A computed nanobody interface on a PepSY domain-containing protein from Hyphomicrobium

The target is a PepSY domain-containing protein from the bacterium Hyphomicrobium; the sequence studied may be one domain of a longer protein.

Target sequence: MHRLHRRCTFAAALFAMLAGGFAHADDVGPETAKRLLSEGRIKPLSEILDAVRSQVAGEMLEVELELEKTGYVYELKLLRPDGKVQEIEADAASGKILKIEDDD

The site combines helices (Pro30 to Leu37 and Leu45 to Arg53), strands (Glu59 to Val63 and Tyr74 to Gly83) and the loops beside them. Its surface is mixed. Leu37, Leu61, Val63 and Leu79 offer greasy patches, while Lys34, Glu59, Glu62 and Arg80 place charges among them.

The binder was a nanobody of 120 residues, numbered here sequentially along the chain.

Starting binder sequence: QVQLQESGGGLVQAGGSLRLSCAASGSISGIYLMGWYRQAPGKQRELVAAISISGTTYYANSVKGRFTISRDNAANTVYLQMNSLKPEDTAVYYCNVRKLESPVFYRKYWGQGTQVTVSS

This is the structural model for those sequences.
Amino acid sequence: MHRLHRRCTFAAALFAMLAGGFAHADDVGPETAKRLLSEGRIKPLSEILDAVRSQVAGEMLEVELELEKTGYVYELKLLRPDGKVQEIEADAASGKILKIEDDD
Amino acid sequence: QVQLQESGGGLVQAGGSLRLSCAASGSISGIYLMGWYRQAPGKQRELVAAISISGTTYYANSVKGRFTISRDNAANTVYLQMNSLKPEDTAVYYCNVRKLESPVFYRKYWGQGTQVTVSS
Repeated sequence: MHRLHRRCTFAAALFAMLAGGFAHADDVGPETAKRLLSEGRIKPLSEILDAVRSQVAGEMLEVELELEKTGYVYELKLLRPDGKVQEIEADAASGKILKIEDDD
Repeated sequence: QVQLQESGGGLVQAGGSLRLSCAASGSISGIYLMGWYRQAPGKQRELVAAISISGTTYYANSVKGRFTISRDNAANTVYLQMNSLKPEDTAVYYCNVRKLESPVFYRKYWGQGTQVTVSS
């Protein structure tokens, strides 16, 4: 498969877009994410955030859906009340929190 | 698609005050966080303040006690009151909103920026 490219032009659109998908996690685009939701393969963000809020207080700054070897993962950044950012990974199918760490 | 219109920047002496405004229009349903970032020459863009749709506020440590963020939900407008300004506050200030476009993804929208210059 070649296709990484694109023409992949502008910064490959943030480069990580469809670019690598390789040893690195790949971002899943909005249309694919909507399809996965409609197929019941991932949970909506509201369910993920409910699970996260039982452990971490904050407001969602960013979220990306990525395909990893273990399946689909939501990668979130939360803005905490103290102004710091928390990174969180959650299994998108089950809603299970996989990792919580400080954003470097 | 969301359009952001910023206003209120300018030149002010140290110790002075400015009030920035940012009005959001267009497809505004789903906006859950509005705020301000700034970028000084040669530096990375940094969060200044943010306010959630429920009214919870967030501030960078460097501006706490001097800056106040507020919003008018009916007008979809966010304000940044900047008091006790210092030369270190000189930067381009960017309005930012974050909007859920669907149950599974979000987008960020940025204003074009407004210059704030604080002279000593």

In the starting model, Tyr32 and Leu33 of CDR1 met the target's Glu59, and the Tyr32 side chain also hydrogen-bonded to the backbone of Met60. Tyr58 of CDR2 covered Glu59, Leu79, Arg80 and Pro81, with framework Leu47 also on Leu79. In CDR3, Arg98 reached Leu61, Ser102 to Phe105 lay along the first helix, Tyr106 covered Leu61, Glu62 and Val63, and Lys108 formed a salt bridge with Glu62. All structures and outcomes described here were computed by a prediction model, not measured, and real binding may differ. Each step was compared with the best design so far, which changed only when a variant ranked better.

The first step was Ser52→Val/Tyr106→His, in CDR2 and CDR3. The pair ranked worse, and the starting design was retained. Val52 gained contact with the target's Glu59, and the His106 side chain hydrogen-bonded to the backbone of Val63 but left Leu61. Meanwhile Tyr32 lost Glu59 and its hydrogen bond to Met60, a plausible cost, though the two mutations cannot be separated.

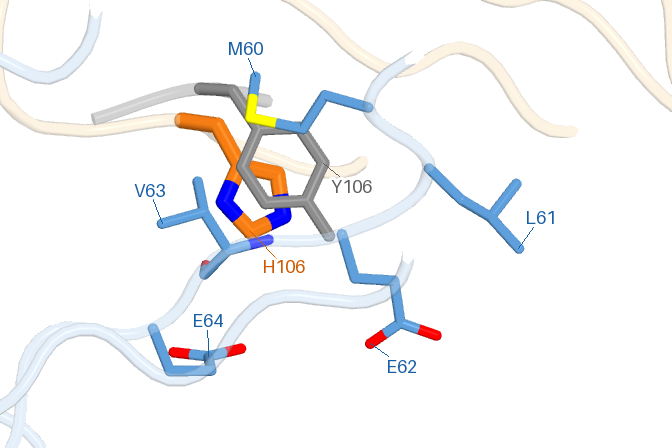
Close-up of Tyr106→His, with the old side chain in gray, the new one in orange and target residues, including Leu61, Glu62 and Val63, in blue. Throughout, dashed lines are the polar contacts of just the one model drawn; the text goes by what most predictions agree on, which may be fewer bonds.

Next came Tyr58→Leu/Tyr106→Glu. The calculation strongly disfavored this pair, and it was not kept. Leu58 held Leu79 but lost the target's Glu59, Arg80 and Pro81, and Glu106 touched only Val63. The whole pose shifted. A negative charge placed near Glu62 may have contributed, as may the smaller side chain at 58.

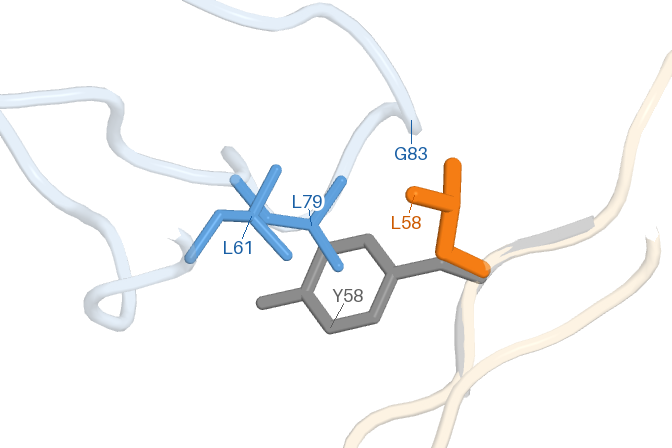
Close-up of Tyr58→Leu, the old binder laid onto the new pose, with target residues Leu61, Leu79 and Gly83.

Ser52→Arg was then tried alone. It came out far behind in the prediction, leaving the best design so far unchanged. Ser52 had only grazed the target's Glu59, and Arg52 could not be placed with confidence. Opposite charges might have been expected to attract here, so the contacts do not explain the result.

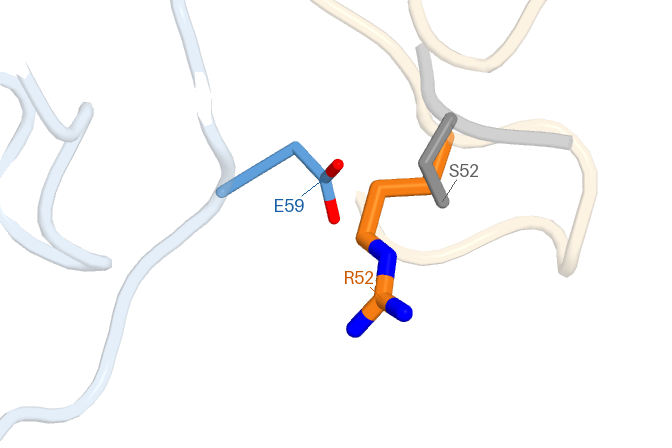
Close-up of Ser52→Arg beside the target's Glu59.

The following step was Pro103→Met, in CDR3. It was inferior by the score and was set aside. Met103 kept the contact with the target's Leu37 and the backbone-to-backbone hydrogen bond with Leu45, and it added Pro44. Tyr106 gained contacts too. Nothing in this list accounts for the poorer rank.

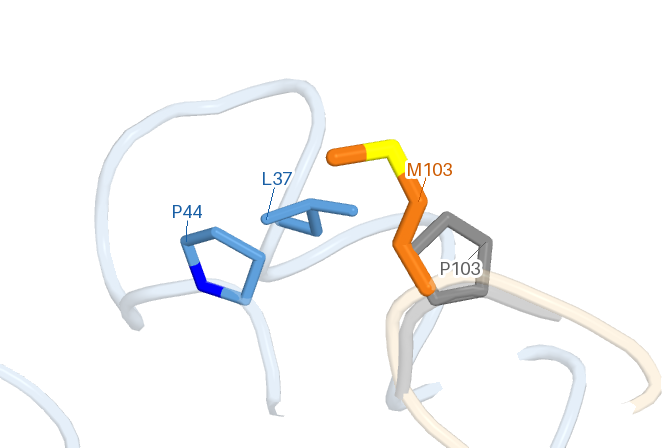
Close-up of Pro103→Met, with target residues Leu37 and Pro44.

Tyr59→Arg tested the outer part of CDR2. The calculation hardly distinguished it from the best design so far, which stayed in place. Tyr59 had come only marginally near the target's Gly83, and Arg59 was just as loosely placed by Pro81, Asp82 and Gly83. With so little contact before or after, a neutral result is unsurprising.

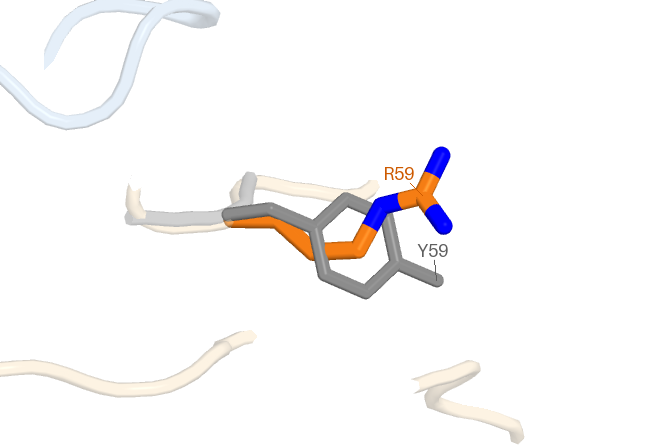
Close-up of Tyr59→Arg, the old binder laid onto the new pose, with no target residue close enough to be drawn.

Tyr58→His/Phe105→Tyr joined CDR2 and CDR3 again. This pair ranked worse and was dropped. His58 kept only the target's Leu79, and Tyr105 kept Pro30 but not Lys34. Tyr32 and Leu33 lost Glu59, and Leu47 lost Leu79. The smaller ring at 58 probably covered less of the surface, but the share of each mutation is unknown.

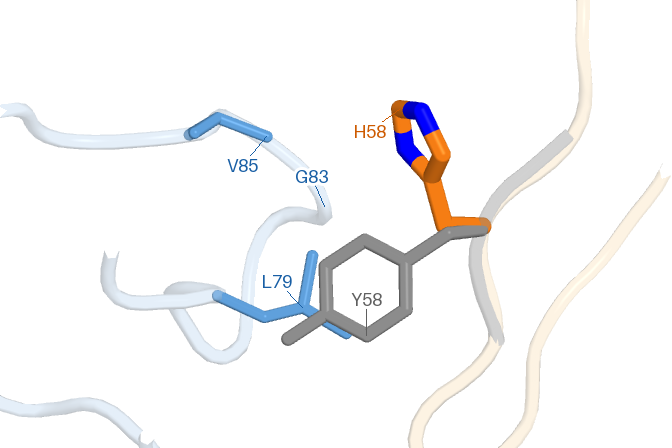
Close-up of Tyr58→His, the old binder laid onto the new pose, with target residues Leu79, Gly83 and Val85.

Tyr32→Phe/Tyr106→Trp changed two aromatic residues. The variant came out behind in the prediction and was not carried forward. Phe32 lacks the hydroxyl group of tyrosine, and the hydrogen bond to the backbone of the target's Met60 was gone. Trp106 gained one to the backbone of Val63, yet the pose shifted, and Leu33 and Tyr58 both lost Glu59. The missing hydroxyl may have mattered, but the pairing leaves this open.

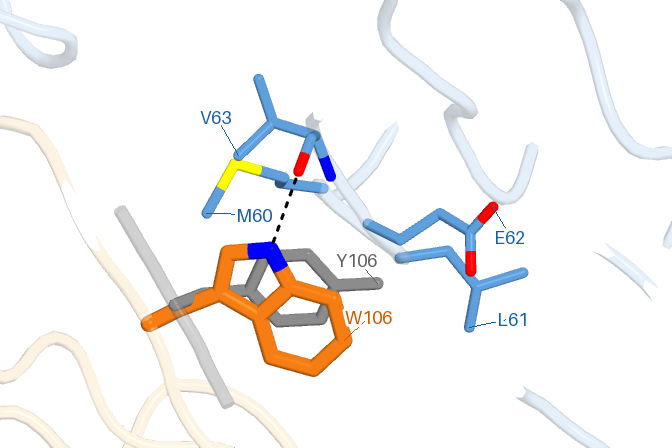
Close-up of Tyr106→Trp, with target residues Met60, Leu61, Glu62 and Val63.

Tyr58→Glu/Ser102→Lys introduced two charges. It was heavily disfavored by the calculation, and the best design so far remained. Neither new side chain had a confident position. Glu58 would sit near the target's Glu59, and Lys102 near Lys34, so repulsion between like charges is a reasonable inference at both places.

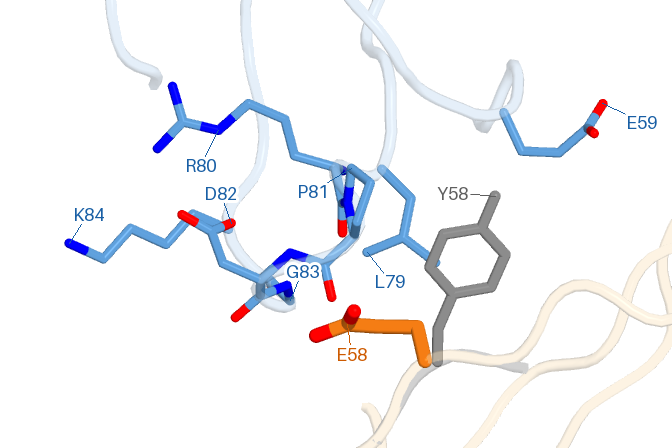
Close-up of Tyr58→Glu, the variant laid onto the earlier design's pose, with target residues including Glu59, Leu79, Arg80 and Pro81.

Phe105→Leu, in CDR3, followed. It ranked about the same, so it was not adopted. Leu105 still touched the target's Pro30 but no longer Lys34, while Tyr106 gained Met60. The ring of Phe105 therefore seemed dispensable in the model.

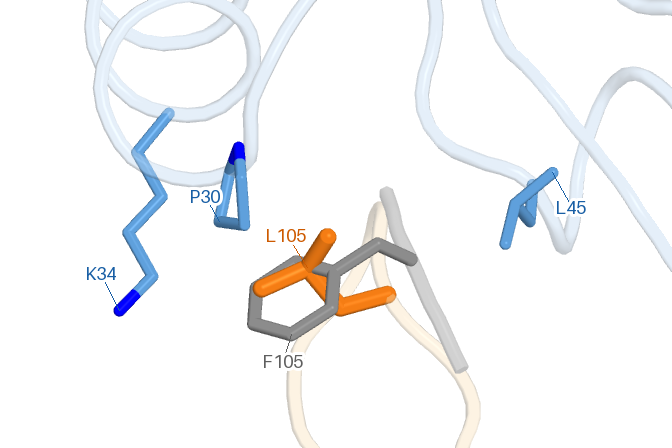
Close-up of Phe105→Leu, with target residues Pro30, Lys34 and Leu45.

At the same position, Phe105→His was examined. It was favored by the calculation and became the best design so far. His105, like Leu105, kept the target's Pro30 and gave up Lys34, so the contacts do not show why histidine ranked higher.

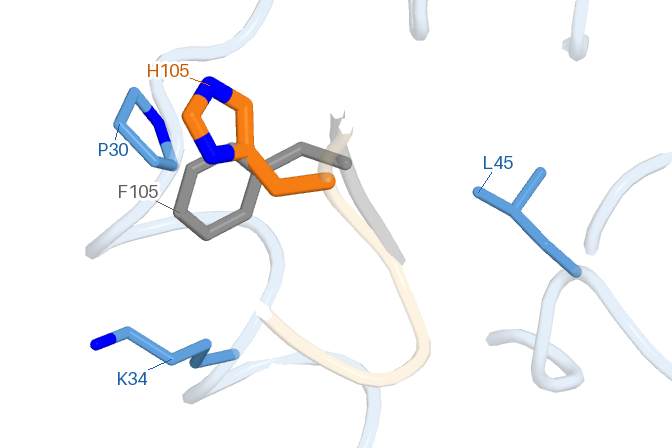
Close-up of Phe105→His, with target residues Pro30, Lys34 and Leu45.

With His105 in place, Arg98→Ile was introduced at the start of CDR3. The prediction put it far behind, and Arg98 was restored. The arginine side chain had hydrogen-bonded to the backbone of the target's Leu61 while also covering that residue, whereas Ile98 had no confident placement. Losing the polar interaction is a possible reason.

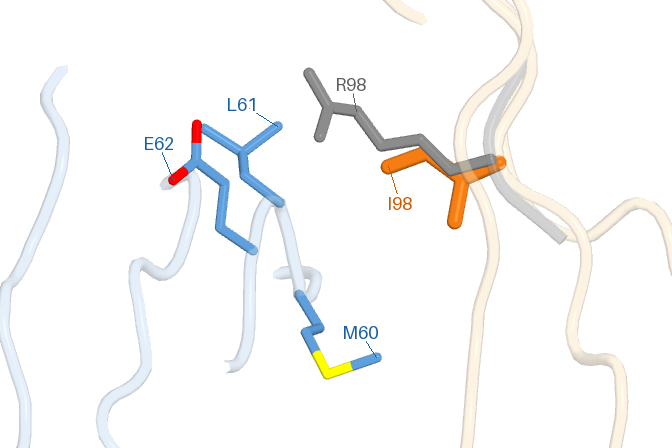
Close-up of Arg98→Ile, the variant laid onto the earlier design's pose, with target residues Met60, Leu61 and Glu62.

Tyr106→Leu came next, also with His105. This mutation ranked better and was carried forward. Leu106 touched the same target residues as the tyrosine it replaced: Met60, Glu62 and Val63. Around it, Ser52 gained Glu59 and Tyr32 lost it. A compact, greasy side chain may simply suit Met60 and Val63 better.

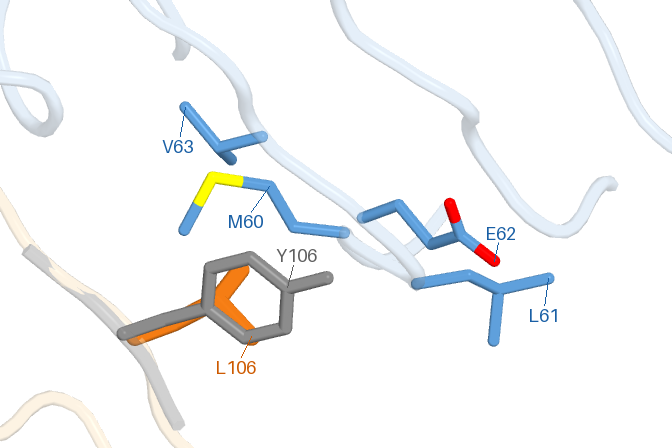
Close-up of Tyr106→Leu, with target residues Met60, Leu61, Glu62 and Val63.

In this new background, Tyr58→Leu was tried by itself. It was inferior by a wide margin in the score, and Tyr58 was kept. Leu58 touched the target's Leu79 and Val85 but lost Glu59, Arg80 and Pro81. The pose shifted, and Tyr32 lost its hydrogen bond to Met60. Leucine was probably too small, and lacked the polar group, to replace tyrosine on this mixed surface.

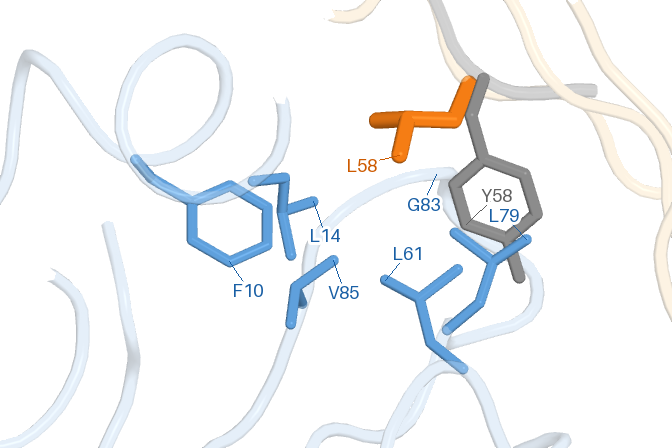
Close-up of Tyr58→Leu, the old binder laid onto the new pose, with target residues including Leu61, Leu79 and Val85.

Arg98→Ile/Arg107→Glu changed both ends of CDR3. The pair came out ahead in the prediction, and both mutations were retained. Ile98 lay against the target's Leu61, a match of greasy surfaces, without the former hydrogen bond. Residue 107 had no steady target contact before or after. Tyr32 now reached Leu49 and hydrogen-bonded to Glu59. Arg98→Ile had failed alone while Tyr106 was present, so the benefit may depend on Glu107, on Leu106 or on both.

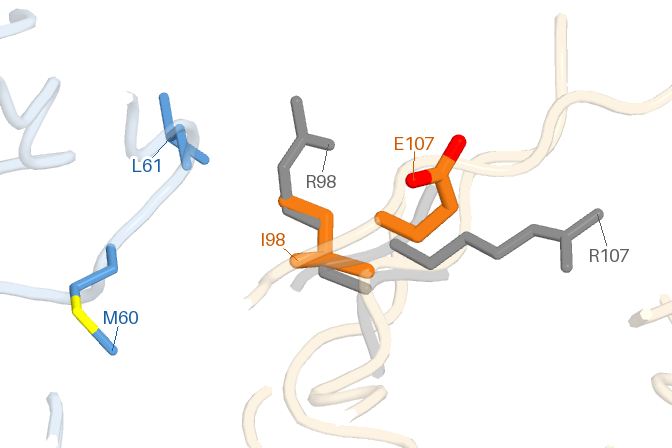
Close-up of Arg98→Ile/Arg107→Glu, with target residues Met60 and Leu61.

Tyr58→Gly then removed the side chain at that position. It was disfavored by the calculation and discarded. Tyr58 had hydrogen-bonded to the target's Glu59 and covered Leu79, Arg80 and Pro81; Gly58 only skimmed the last three. New contacts from Ser52 and Lys64 evidently did not compensate for the lost surface in the model.

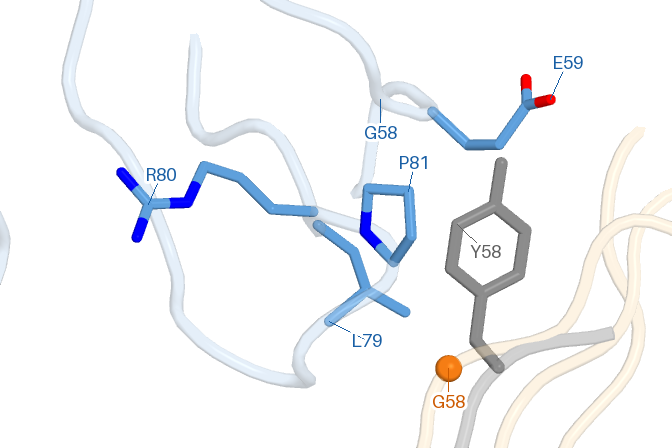
Close-up of Tyr58→Gly, with target residues Gly58, Glu59, Leu79, Arg80 and Pro81.

Leu33→Ile was a subtle change of shape in CDR1. It nevertheless ranked worse, and Leu33 stayed. Ile33 still touched the target's Glu59, and Leu106 gained Glu62, but Tyr32 lost Leu49. The different branching may have fitted less well, though the contacts give only weak support for this.

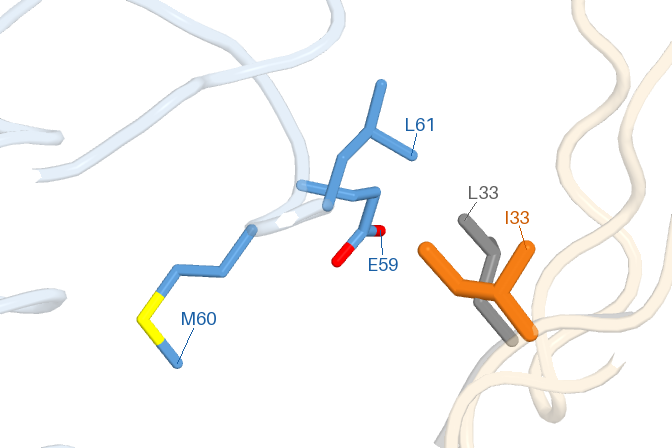
Close-up of Leu33→Ile, with target residues Glu59, Met60 and Leu61.

Pro103→Thr returned to the middle of CDR3. The variant was far inferior by the score and was rejected. The backbone hydrogen bond with the target's Leu45 survived, but Thr103 lost Leu37, and neighboring Val104 lost Ile42. A smaller, more polar side chain probably suits this greasy spot poorly.

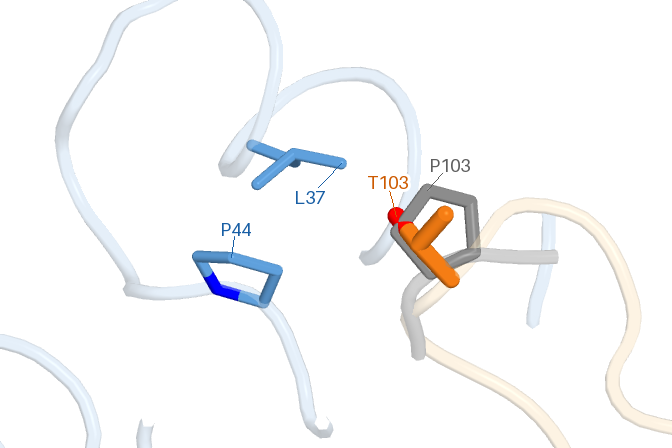
Close-up of Pro103→Thr, with target residues Leu37 and Pro44.

Val104→Gly was made beside it. It ranked far worse, and Val104 was kept. Valine had touched the target's Ala33, Lys34, Leu37 and Ile42, while the glycine variant had no confident placement. Glycine has no side chain with which to fill this greasy contact, the likely reason for the loss.

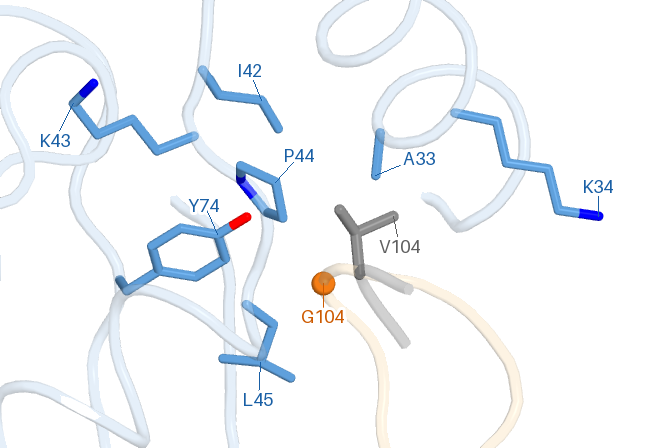
Close-up of Val104→Gly, with target residues including Ala33, Lys34, Ile42 and Leu45.

The best design overall was therefore the one carrying Arg98→Ile, Phe105→His, Tyr106→Leu and Arg107→Glu. It ranked far better than the starting design, and its interface was modelled with confidence.

Final binder sequence: QVQLQESGGGLVQAGGSLRLSCAASGSISGIYLMGWYRQAPGKQRELVAAISISGTTYYANSVKGRFTISRDNAANTVYLQMNSLKPEDTAVYYCNVIKLESPVHLEKYWGQGTQVTVSS

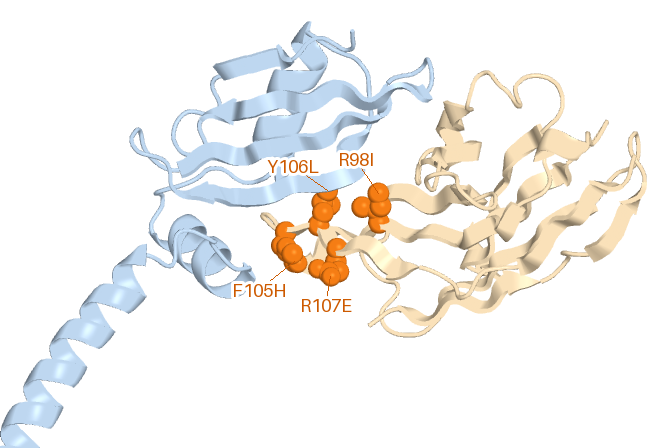
The whole final complex, with the target in pale blue, the binder in pale orange and the side chains that differ from the start as orange spheres.

Taken together, the predictions favor a binder that places greasy side chains on the target's greasy patches and a few polar groups at the charges between them. Position 58 wants tyrosine, which covers Leu79, Arg80 and Pro81 and hydrogen-bonds to Glu59; leucine and glycine each ranked lower alone, and histidine and glutamate did so in pairs. Pro103 and Val104 anchor the binder on the first helix and the adjoining loop. Methionine and especially threonine were poorer at 103, and glycine was much poorer at 104. Leu33 was preferred to isoleucine, and Tyr32 is worth keeping for its polar contacts with Glu59 and Met60, although its phenylalanine variant was tested only in a pair.

Leucine suits position 106, over Met60 and Val63. Histidine, glutamate and tryptophan there appeared only in losing pairs, so their own effects remain uncertain. Isoleucine at 98 suits Leu61 only in the tested combination with Glu107 and Leu106. Histidine was best at 105, for reasons the contacts do not reveal, and position 59 tolerated arginine. Lys108, which was never varied, pairs with Glu62 and is sensibly retained. The changes to avoid are arginine at 52, small or greasy replacements for Tyr58, and, more tentatively, new charges facing like charges near Lys34, Glu59 and Glu62.